# Reading a Computed Interface: A Minibinder on a GAD-like Domain

## The target and the starting design

The target is a GAD-like domain-containing protein from Gammaproteobacteria, possibly one domain of a longer chain.

Target sequence: MNDEYLEFFLSKFGAPTDVVAATSEQVESYRGILPDRLLEYWQQLGFSGFQNGLFWITNPTDFEGVLESFLEETEFADYDHYHVIARSAYGELYLWGEKTGYSLSIIPHLNWIKTNKGSESDIAKGNQDVA

The binder is an 85-residue minibinder.

Starting binder sequence: GYYNFSKEEWKKILENPEERKKFIEELSKMSPEERAKVYENMVKNLSPEEFVKFFKSSDDKLGQRFALEVMLMYLIDPEKFFKNQ

Structure prediction before any mutation:
Amino acid sequence: MNDEYLEFFLSKFGAPTDVVAATSEQVESYRGILPDRLLEYWQQLGFSGFQNGLFWITNPTDFEGVLESFLEETEFADYDHYHVIARSAYGELYLWGEKTGYSLSIIPHLNWIKTNKGSESDIAKGNQDVA
Amino acid sequence: GYYNFSKEEWKKILENPEERKKFIEELSKMSPEERAKVYENMVKNLSPEEFVKFFKSSDDKLGQRFALEVMLMYLIDPEKFFKNQ
Repeated sequence: MNDEYLEFFLSKFGAPTDVVAATSEQVESYRGILPDRLLEYWQQLGFSGFQNGLFWITNPTDFEGVLESFLEETEFADYDHYHVIARSAYGELYLWGEKTGYSLSIIPHLNWIKTNKGSESDIAKGNQDVA
Repeated sequence: GYYNFSKEEWKKILENPEERKKFIEELSKMSPEERAKVYENMVKNLSPEEFVKFFKSSDDKLGQRFALEVMLMYLIDPEKFFKNQ
């Protein structure tokens, strides 16, 4: 592994845990959809957790059902095609949009959507049960 | 501001729970770009263990959310966040 940034990340946050190796088929099925650097991390780290499960690199295929169900009731259902690339221990799912990049995250159990376009403080999406 | 604190200034905050709480509250008022500059300075001045300790407390869920932000930034665009690391 010759990625100085990844080596730095591992030095700060430790080795991955609960690793599920990414297959070549999985990686290539997302070629041209997700960033090449993220696909390289899948090959080197697998789908895995960090900091005792605080942060997870996710296989987007595992979250297609949850994501589709959540977004189909929102304006985002037609806005972009999103993929869950990471999640937190707190249930936040971090989304990569094919057209928009990293612009959106969701917390399904709180029915909450957060935008990351530099104006997320101006817009609350979904219900207001988060405070 | 926090973006140019010395190692000694960070350690003073780390040793004082009330100052850590204030720091976390101040982070919540910043834009993502402002927070990125603070994280860059923290990463430069703190050991891995010290850095994680700022954000990993039993009752500081806001701090843990900022630790998650740093980990995500490293994974999706580390050059943009840490290009001089």

Everything here, structures and binding changes alike, is computed; no measurement has confirmed any of it.

The starting design sits mainly on its helix 5. Binder L68, M71, L72 and L75 all meet target F55. Around that centre, binder V70 and M71 reach target F13, Y74 touches F8, L72 and I76 meet Y102, and K61 and Q64 lie against Y90. At one edge, V43, P48 and F51 (helices 3 and 4) touch target F8, K12 and F13. At the other, the loop residue E79 forms a salt bridge with target R37. The target surface is thus largely aromatic, with a few charges around it.

## Trial 1: L72→M + Y74→F

As long as L72→M + Y74→F is included, the binder is predicted to outbind the starting design. Both positions are on helix 5. L72 touches target F55, Y94 and Y102; M72 keeps these and adds I85. Y74 touches only F8, while F74 also reaches F9 and F13. Losing the tyrosine's hydroxyl probably suits this greasy phenylalanine cluster, though the trial doesn't separate the two substitutions. Both are carried forward.

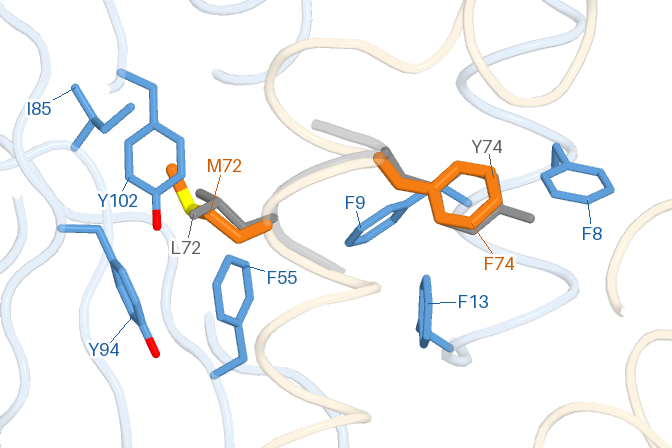
L72→M and Y74→F, with the old side chains in gray, the new ones in orange and target residues including F8, F13, F55 and Y102 in blue. Throughout, dashed lines are the polar contacts of just the one model drawn; the discussion ignores those that don't recur across predictions.

## Trial 2: S47→T + F51→Y

It would seem that S47→T + F51→Y leaves predicted affinity for the target lower. S47, in a loop, only grazes target K12, whereas F51, on helix 4, lies against K12 and F13. The variant's model is too uncertain to give new contacts. One plausible cause is the hydroxyl that tyrosine brings to a greasy spot beside F13. The best design so far is unchanged.

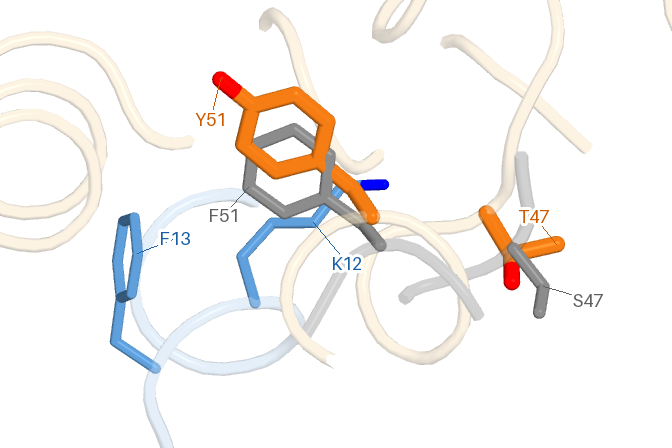
S47→T and F51→Y near target K12 and F13, with the variant laid onto the earlier design's pose.

## Trial 3: F51→I + K56→R + M72→I

For the F51→I + K56→R + M72→I variant, we'd expect binding to be weaker than that of the best design so far. Before the change, F51 meets target K12 and F13, K56 (also helix 4) touches Q51, and M72 spans F55, I85, Y94 and Y102. No reliable new contacts can be read. Isoleucine at 51 gives up an aromatic ring next to F13, which may contribute, but three substitutions are entangled here. None is kept.

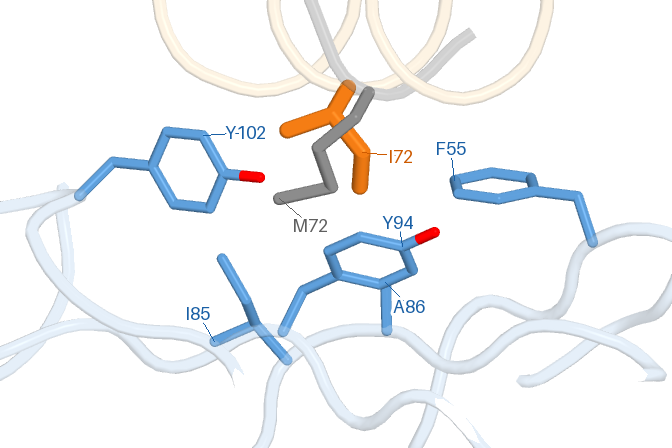
M72→I, drawn with target F55, I85, A86, Y94 and Y102.

## Trial 4: V43→L + L68→M

Basically, V43→L + L68→M pushes predicted binding downward. V43, on helix 3, touches target F8. L68, on helix 5, sits among L54, F55, S88 and Y90. Both replacements are still hydrophobic, and the variant's placement is too unclear to show what is lost, so the contacts leave this result unexplained. V43 and L68 stay.

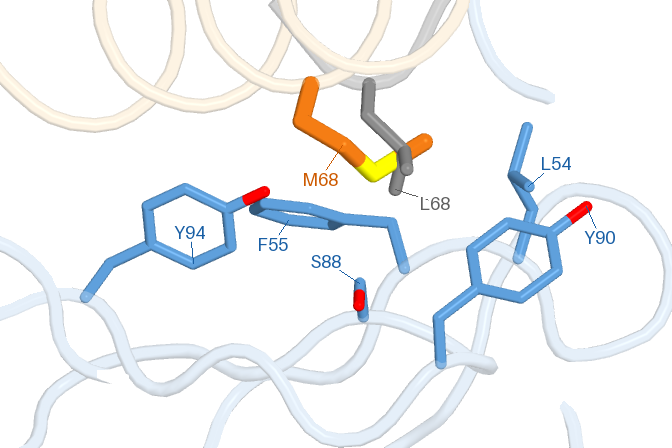
L68→M, drawn with target L54, F55, S88, Y90 and Y94.

## Trial 5: M72→T + F82→V

For the M72→T + F82→V variant, the interface with the target is predicted to bind worse. This time the model is readable. T72 still touches target Y94 and Y102 but loses F55 and I85, as might be expected of a shorter, more polar side chain. In the loop near the binder's end, V82 keeps F82's contacts with Y5 and F8, and F74 gains Y5. The lost contacts at 72 are the likelier problem. Neither substitution is kept.

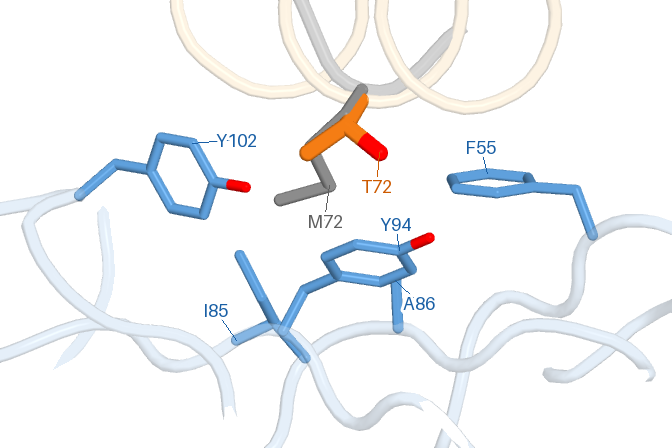
M72→T, drawn with target F55, I85, A86, Y94 and Y102.

## Trial 6: K56→L + M71→E + F74→W

As long as K56→L + M71→E + F74→W is included, the binder is predicted to fall far short of the best design so far. M71 lies amid target F9, F13, Q51, L54 and F55; F74 touches F8, F9 and F13; K56 touches Q51. The variant has no dependable placement. A negative charge at 71, facing mostly greasy residues, is a probable culprit, though the other two substitutions may share the blame. All three are dropped.

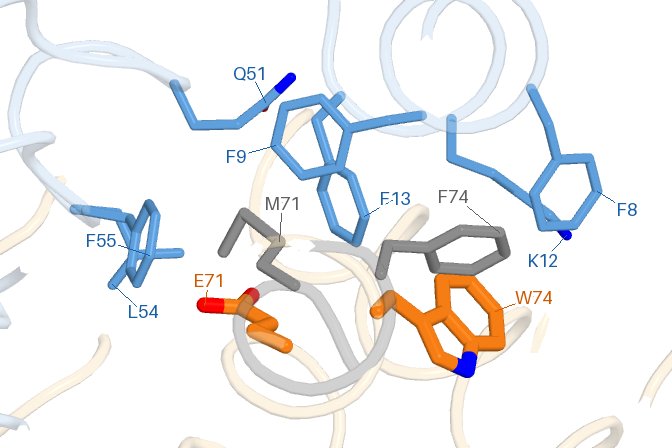
M71→E and F74→W, drawn with target residues including F8, F9, F13 and F55.

## Trial 7: M71→F + F74→Y + L75→F

It would seem that M71→F + F74→Y + L75→F leaves predicted affinity for the target about where it was. The binder, however, sits differently. F71 now touches target F9 and Y41, Y74 touches Y5, and F75 meets Y5, L6 and Y41 while its backbone hydrogen-bonds to R37. Perhaps the bulkier rings at 71 and 75 no longer fit the old arrangement. With no predicted gain, the best design so far stands.

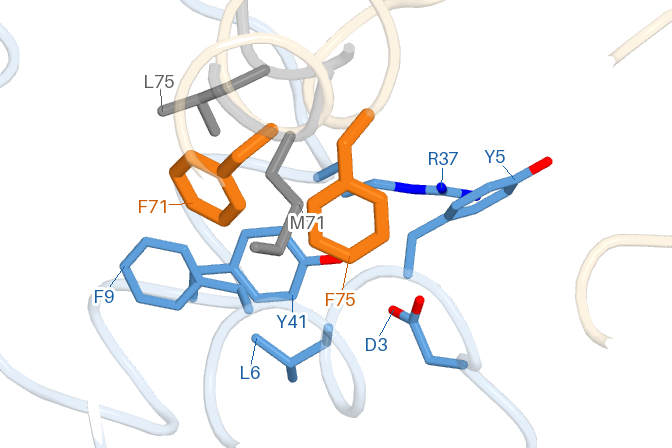
M71→F and L75→F near target Y5, L6, F9 and Y41, with the old binder laid onto the new pose.

## Trial 8: M71→E + M72→V

For the M71→E + M72→V variant, we'd expect binding to be much weaker than that of the best design so far. These neighbours on helix 5 cover much of the target's centre: M71 around F9, F13 and F55, M72 around F55, I85, Y94 and Y102. No trustworthy new contacts emerge. As in trial 6, glutamate puts a charge where the target offers mainly hydrophobic surface, a likely cause that V72 prevents us from isolating. Both methionines remain.

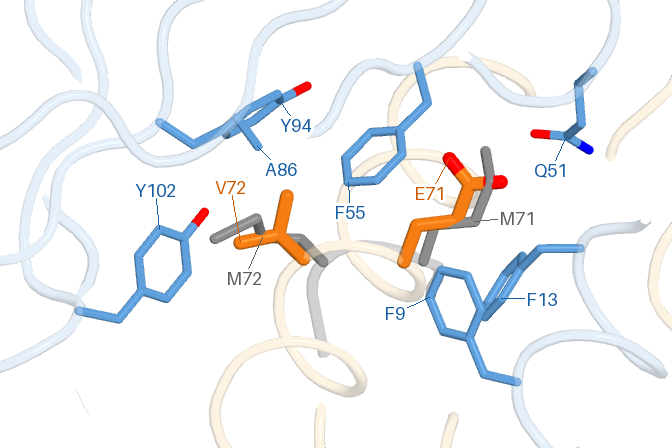
M71→E and M72→V, drawn with target residues including F9, F13, F55 and Y102.

## Trial 9: V52→T + A67→Y

Basically, V52→T + A67→Y pushes predicted binding upward. On helix 5, A67 only grazes target L54; Y67 lies against F13, Q51 and L54. That larger, aromatic side chain probably accounts for much of the gain. On helix 4, V52 touches K12, and T52 hardly does. Elsewhere, M71 swaps L54 for F50, and E79 loses its salt bridge with R37, so that bridge is evidently not essential to the prediction. T52 and Y67 are carried forward.

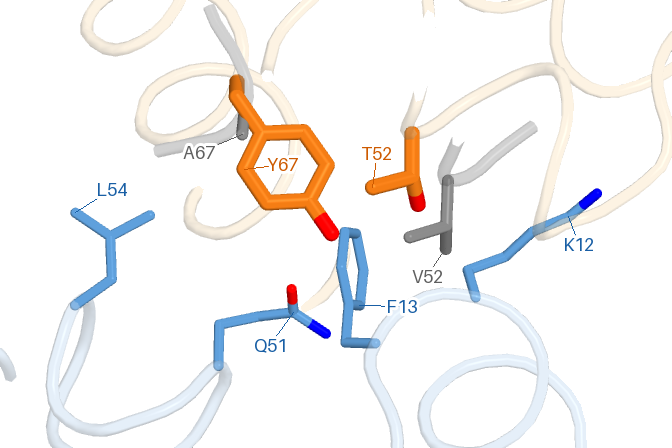
V52→T and A67→Y, drawn with target K12, F13, Q51 and L54.

## Trial 10: M71→Y + F74→Y + F82→V

For the M71→Y + F74→Y + F82→V variant, the interface with the target is predicted to bind worse, even though it gains contacts. Y71 adds F9 and a hydrogen bond to the backbone of F13. Y74 keeps F8, F9 and F13 and hydrogen-bonds to the backbones of Y5 and F9. V82 keeps E4 and Y5 and adds F8. Burying two extra hydroxyls among phenylalanines may cost more than the new bonds repay. The substitutions are set aside.

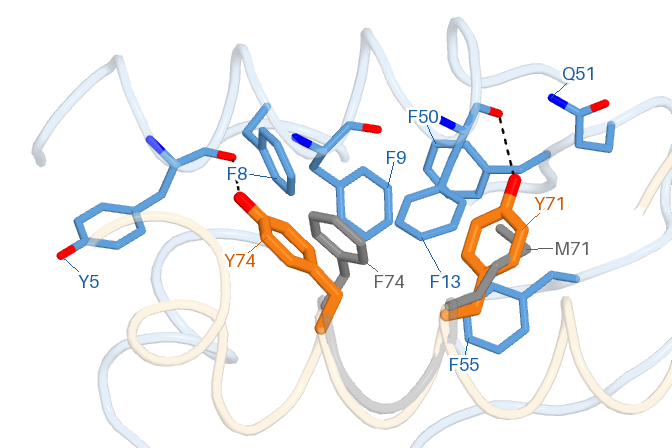
M71→Y and F74→Y, drawn with target residues including Y5, F9, F13 and F55.

## Trial 11: K56→H + L68→M

As long as K56→H + L68→M is included, the binder is predicted to underperform the best design so far. K56 hydrogen-bonds to target Q51; H56 touches L54 instead. M68 keeps L54, F55 and S88 but trades Y90 for Y94. Nearby, Q64 loses its hydrogen bond to Y90 and Y67 loses Q51, while E79 regains its salt bridge with R37. The lost polar contacts around Q51 and Y90 may outweigh that bridge. K56 and L68 stay.

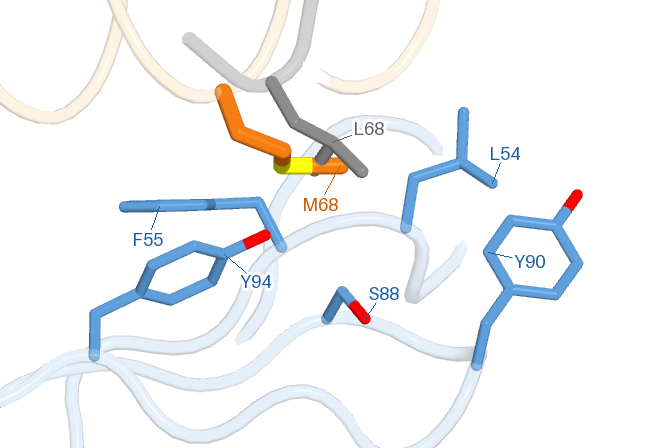
L68→M, drawn with target L54, F55, S88, Y90 and Y94.

## Trial 12: M71→R + F74→H + F82→M

It would seem that M71→R + F74→H + F82→M leaves predicted affinity for the target far lower. M71 touches F13, F50, Q51 and F55, F74 touches F8, F9 and F13, and F82 touches E4 and Y5. No clear placement survives to show their replacements' contacts. Arginine's charge is a poor match for the phenylalanines around 71, and that may be decisive, but the trial can't prove it. Nothing is carried forward.

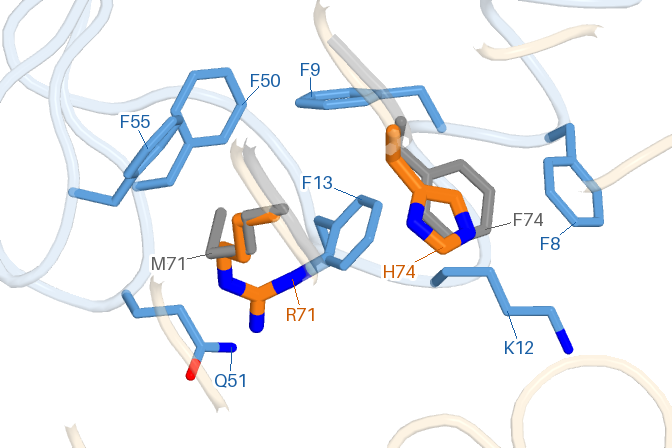
M71→R and F74→H, drawn with target residues including F8, F9, F13 and F55.

## Trial 13: P32→E + P48→G + I76→L

For the P32→E + P48→G + I76→L variant, we'd expect binding to be stronger than that of the best design so far. On helix 3, E32 grazes target N116, as P32 did, and now K117. G48 gives up most of P48's contact with S11 and K12. On helix 5, L76 keeps W96 and Y102 and adds I85. V43's backbone also gains a hydrogen bond to K12. The extra hydrophobic contact at 76 may help, but the gain belongs to the set. All three are carried forward.

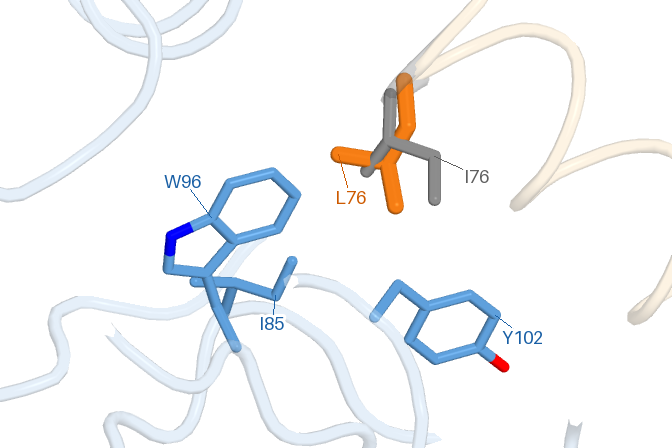
I76→L, drawn with target I85, W96 and Y102.

## Trial 14: V43→L + Q64→K + F82→V

Basically, V43→L + Q64→K + F82→V pushes predicted binding upward. L43 keeps V43's contact with target F8 and its backbone hydrogen bond to K12, and its larger side chain also lies against K12, a possible source of the gain. K64 still touches Y90 but loses the hydrogen bond. V82 holds on to E4, Y5 and F8. V43→L appeared in a weaker variant in trial 4, so its effect may depend on its companions or the surrounding design. All three are carried forward.

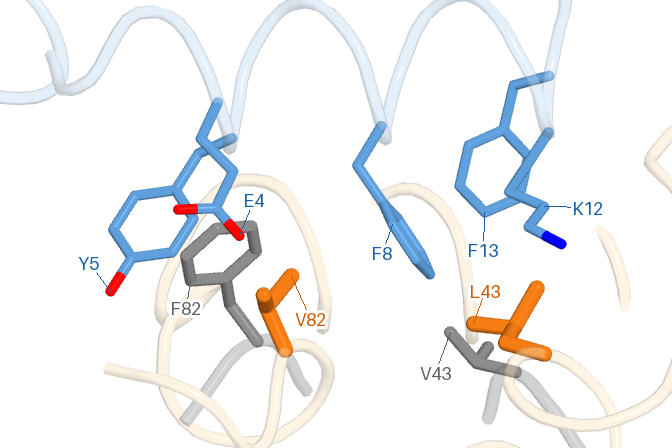
V43→L and F82→V, drawn with target E4, Y5, F8, K12 and F13.

## Trial 15: F5→K + M71→A

For the F5→K + M71→A variant, the interface with the target is predicted to bind far worse. Position 5, in a loop, has no steady target contact before or after. M71 touches F9, F13, F50 and F55; A71 keeps only F13 and F55. Alanine is probably too small to fill this space. The best design so far keeps F5 and M71.

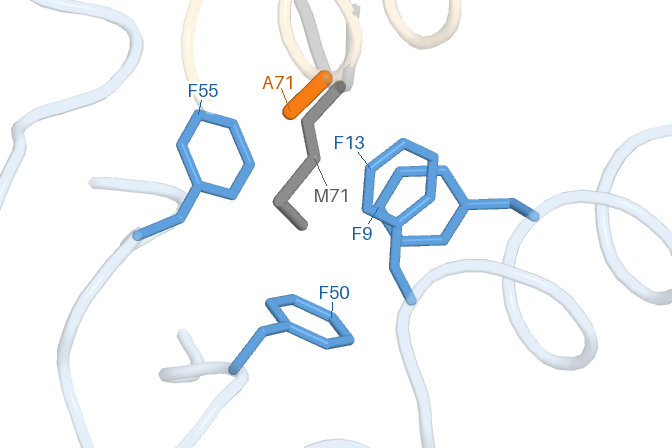
M71→A, drawn with target F9, F13, F50 and F55.

## Trial 16: L43→I + Y67→R + L75→Q

As long as L43→I + Y67→R + L75→Q is included, the binder is predicted to fall far behind the best design so far. I43 keeps F8 but loses both links to K12. R67 merely grazes Q51 and L54, where Y67 touched F13 too and hydrogen-bonded to Q51. Q75 still meets Y41 and F55, and adds L38. Polar or charged groups in place of greasier ones probably hurt at 67 and 75, though their shares can't be separated. All three are dropped.

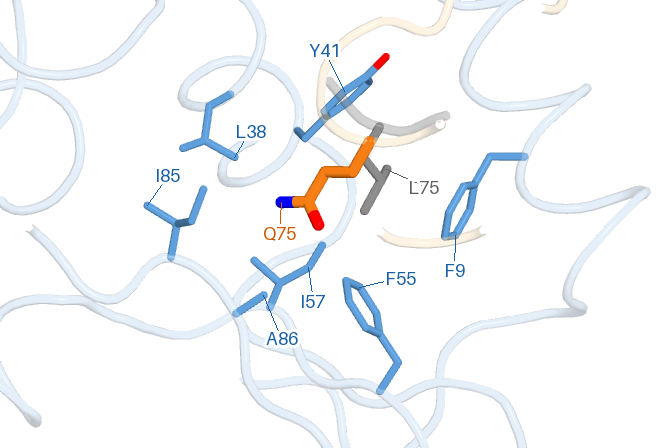
L75→Q, drawn with target residues including L38, Y41, F55 and I57.

## Trial 17: G48→P + M72→A

It would seem that G48→P + M72→A leaves predicted affinity for the target far lower. P48 regains firm contact with K12, and A72 still touches F55, Y94 and Y102, but the binder shifts. Y67 loses Q51 and M71 loses F50, while L75 and L76 gain backbone hydrogen bonds to R37. Alanine's small size may leave the centre poorly filled. Neither substitution is kept.

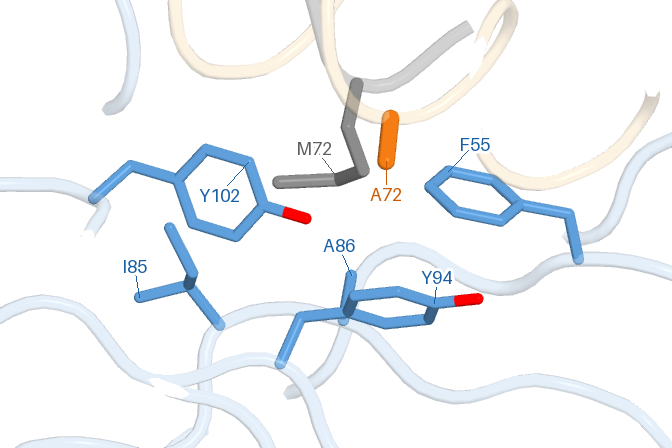
M72→A, drawn with target F55, I85, A86, Y94 and Y102.

## The final design

The best design overall is the one from trial 14, predicted to bind far more strongly than the starting design.

Final binder sequence: GYYNFSKEEWKKILENPEERKKFIEELSKMSEEERAKVYENMLKNLSGEEFTKFFKSSDDKLGKRFYLEVMMMFLLDPEKFVKNQ

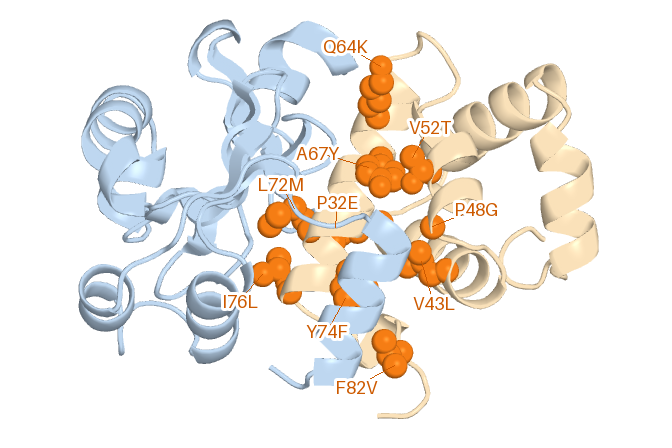
The whole final complex, target in pale blue and binder in pale orange, with side chains that differ from the start shown as orange spheres.

## What this target wants from a binder

The predictions favor a helix with a greasy face laid across the target's aromatic patch. Position 71 matters most clearly: methionine reaches F9, F13, F50 and F55, and every variant with a charge or alanine there is predicted to do far worse. Phenylalanine roughly holds level, but only in a different pose. Position 72 also favors methionine, beside F55, Y94 and Y102; isoleucine, threonine, valine and alanine all appear in weaker variants, always with other substitutions.

Phenylalanine looks best at 74, against F8, F9 and F13, and leucine at 68 and 75. Tyrosine suits 67, where it can touch F13 and L54 and also hydrogen-bond to Q51. At the edges, F51 by F13, K56 by Q51 and leucine at 43 by F8 and K12 are worth keeping, with less certainty.

What to avoid is charge or lost bulk at the centre, and the assumption that more hydrogen bonds mean tighter binding: trial 10 adds them and is still predicted to be weaker.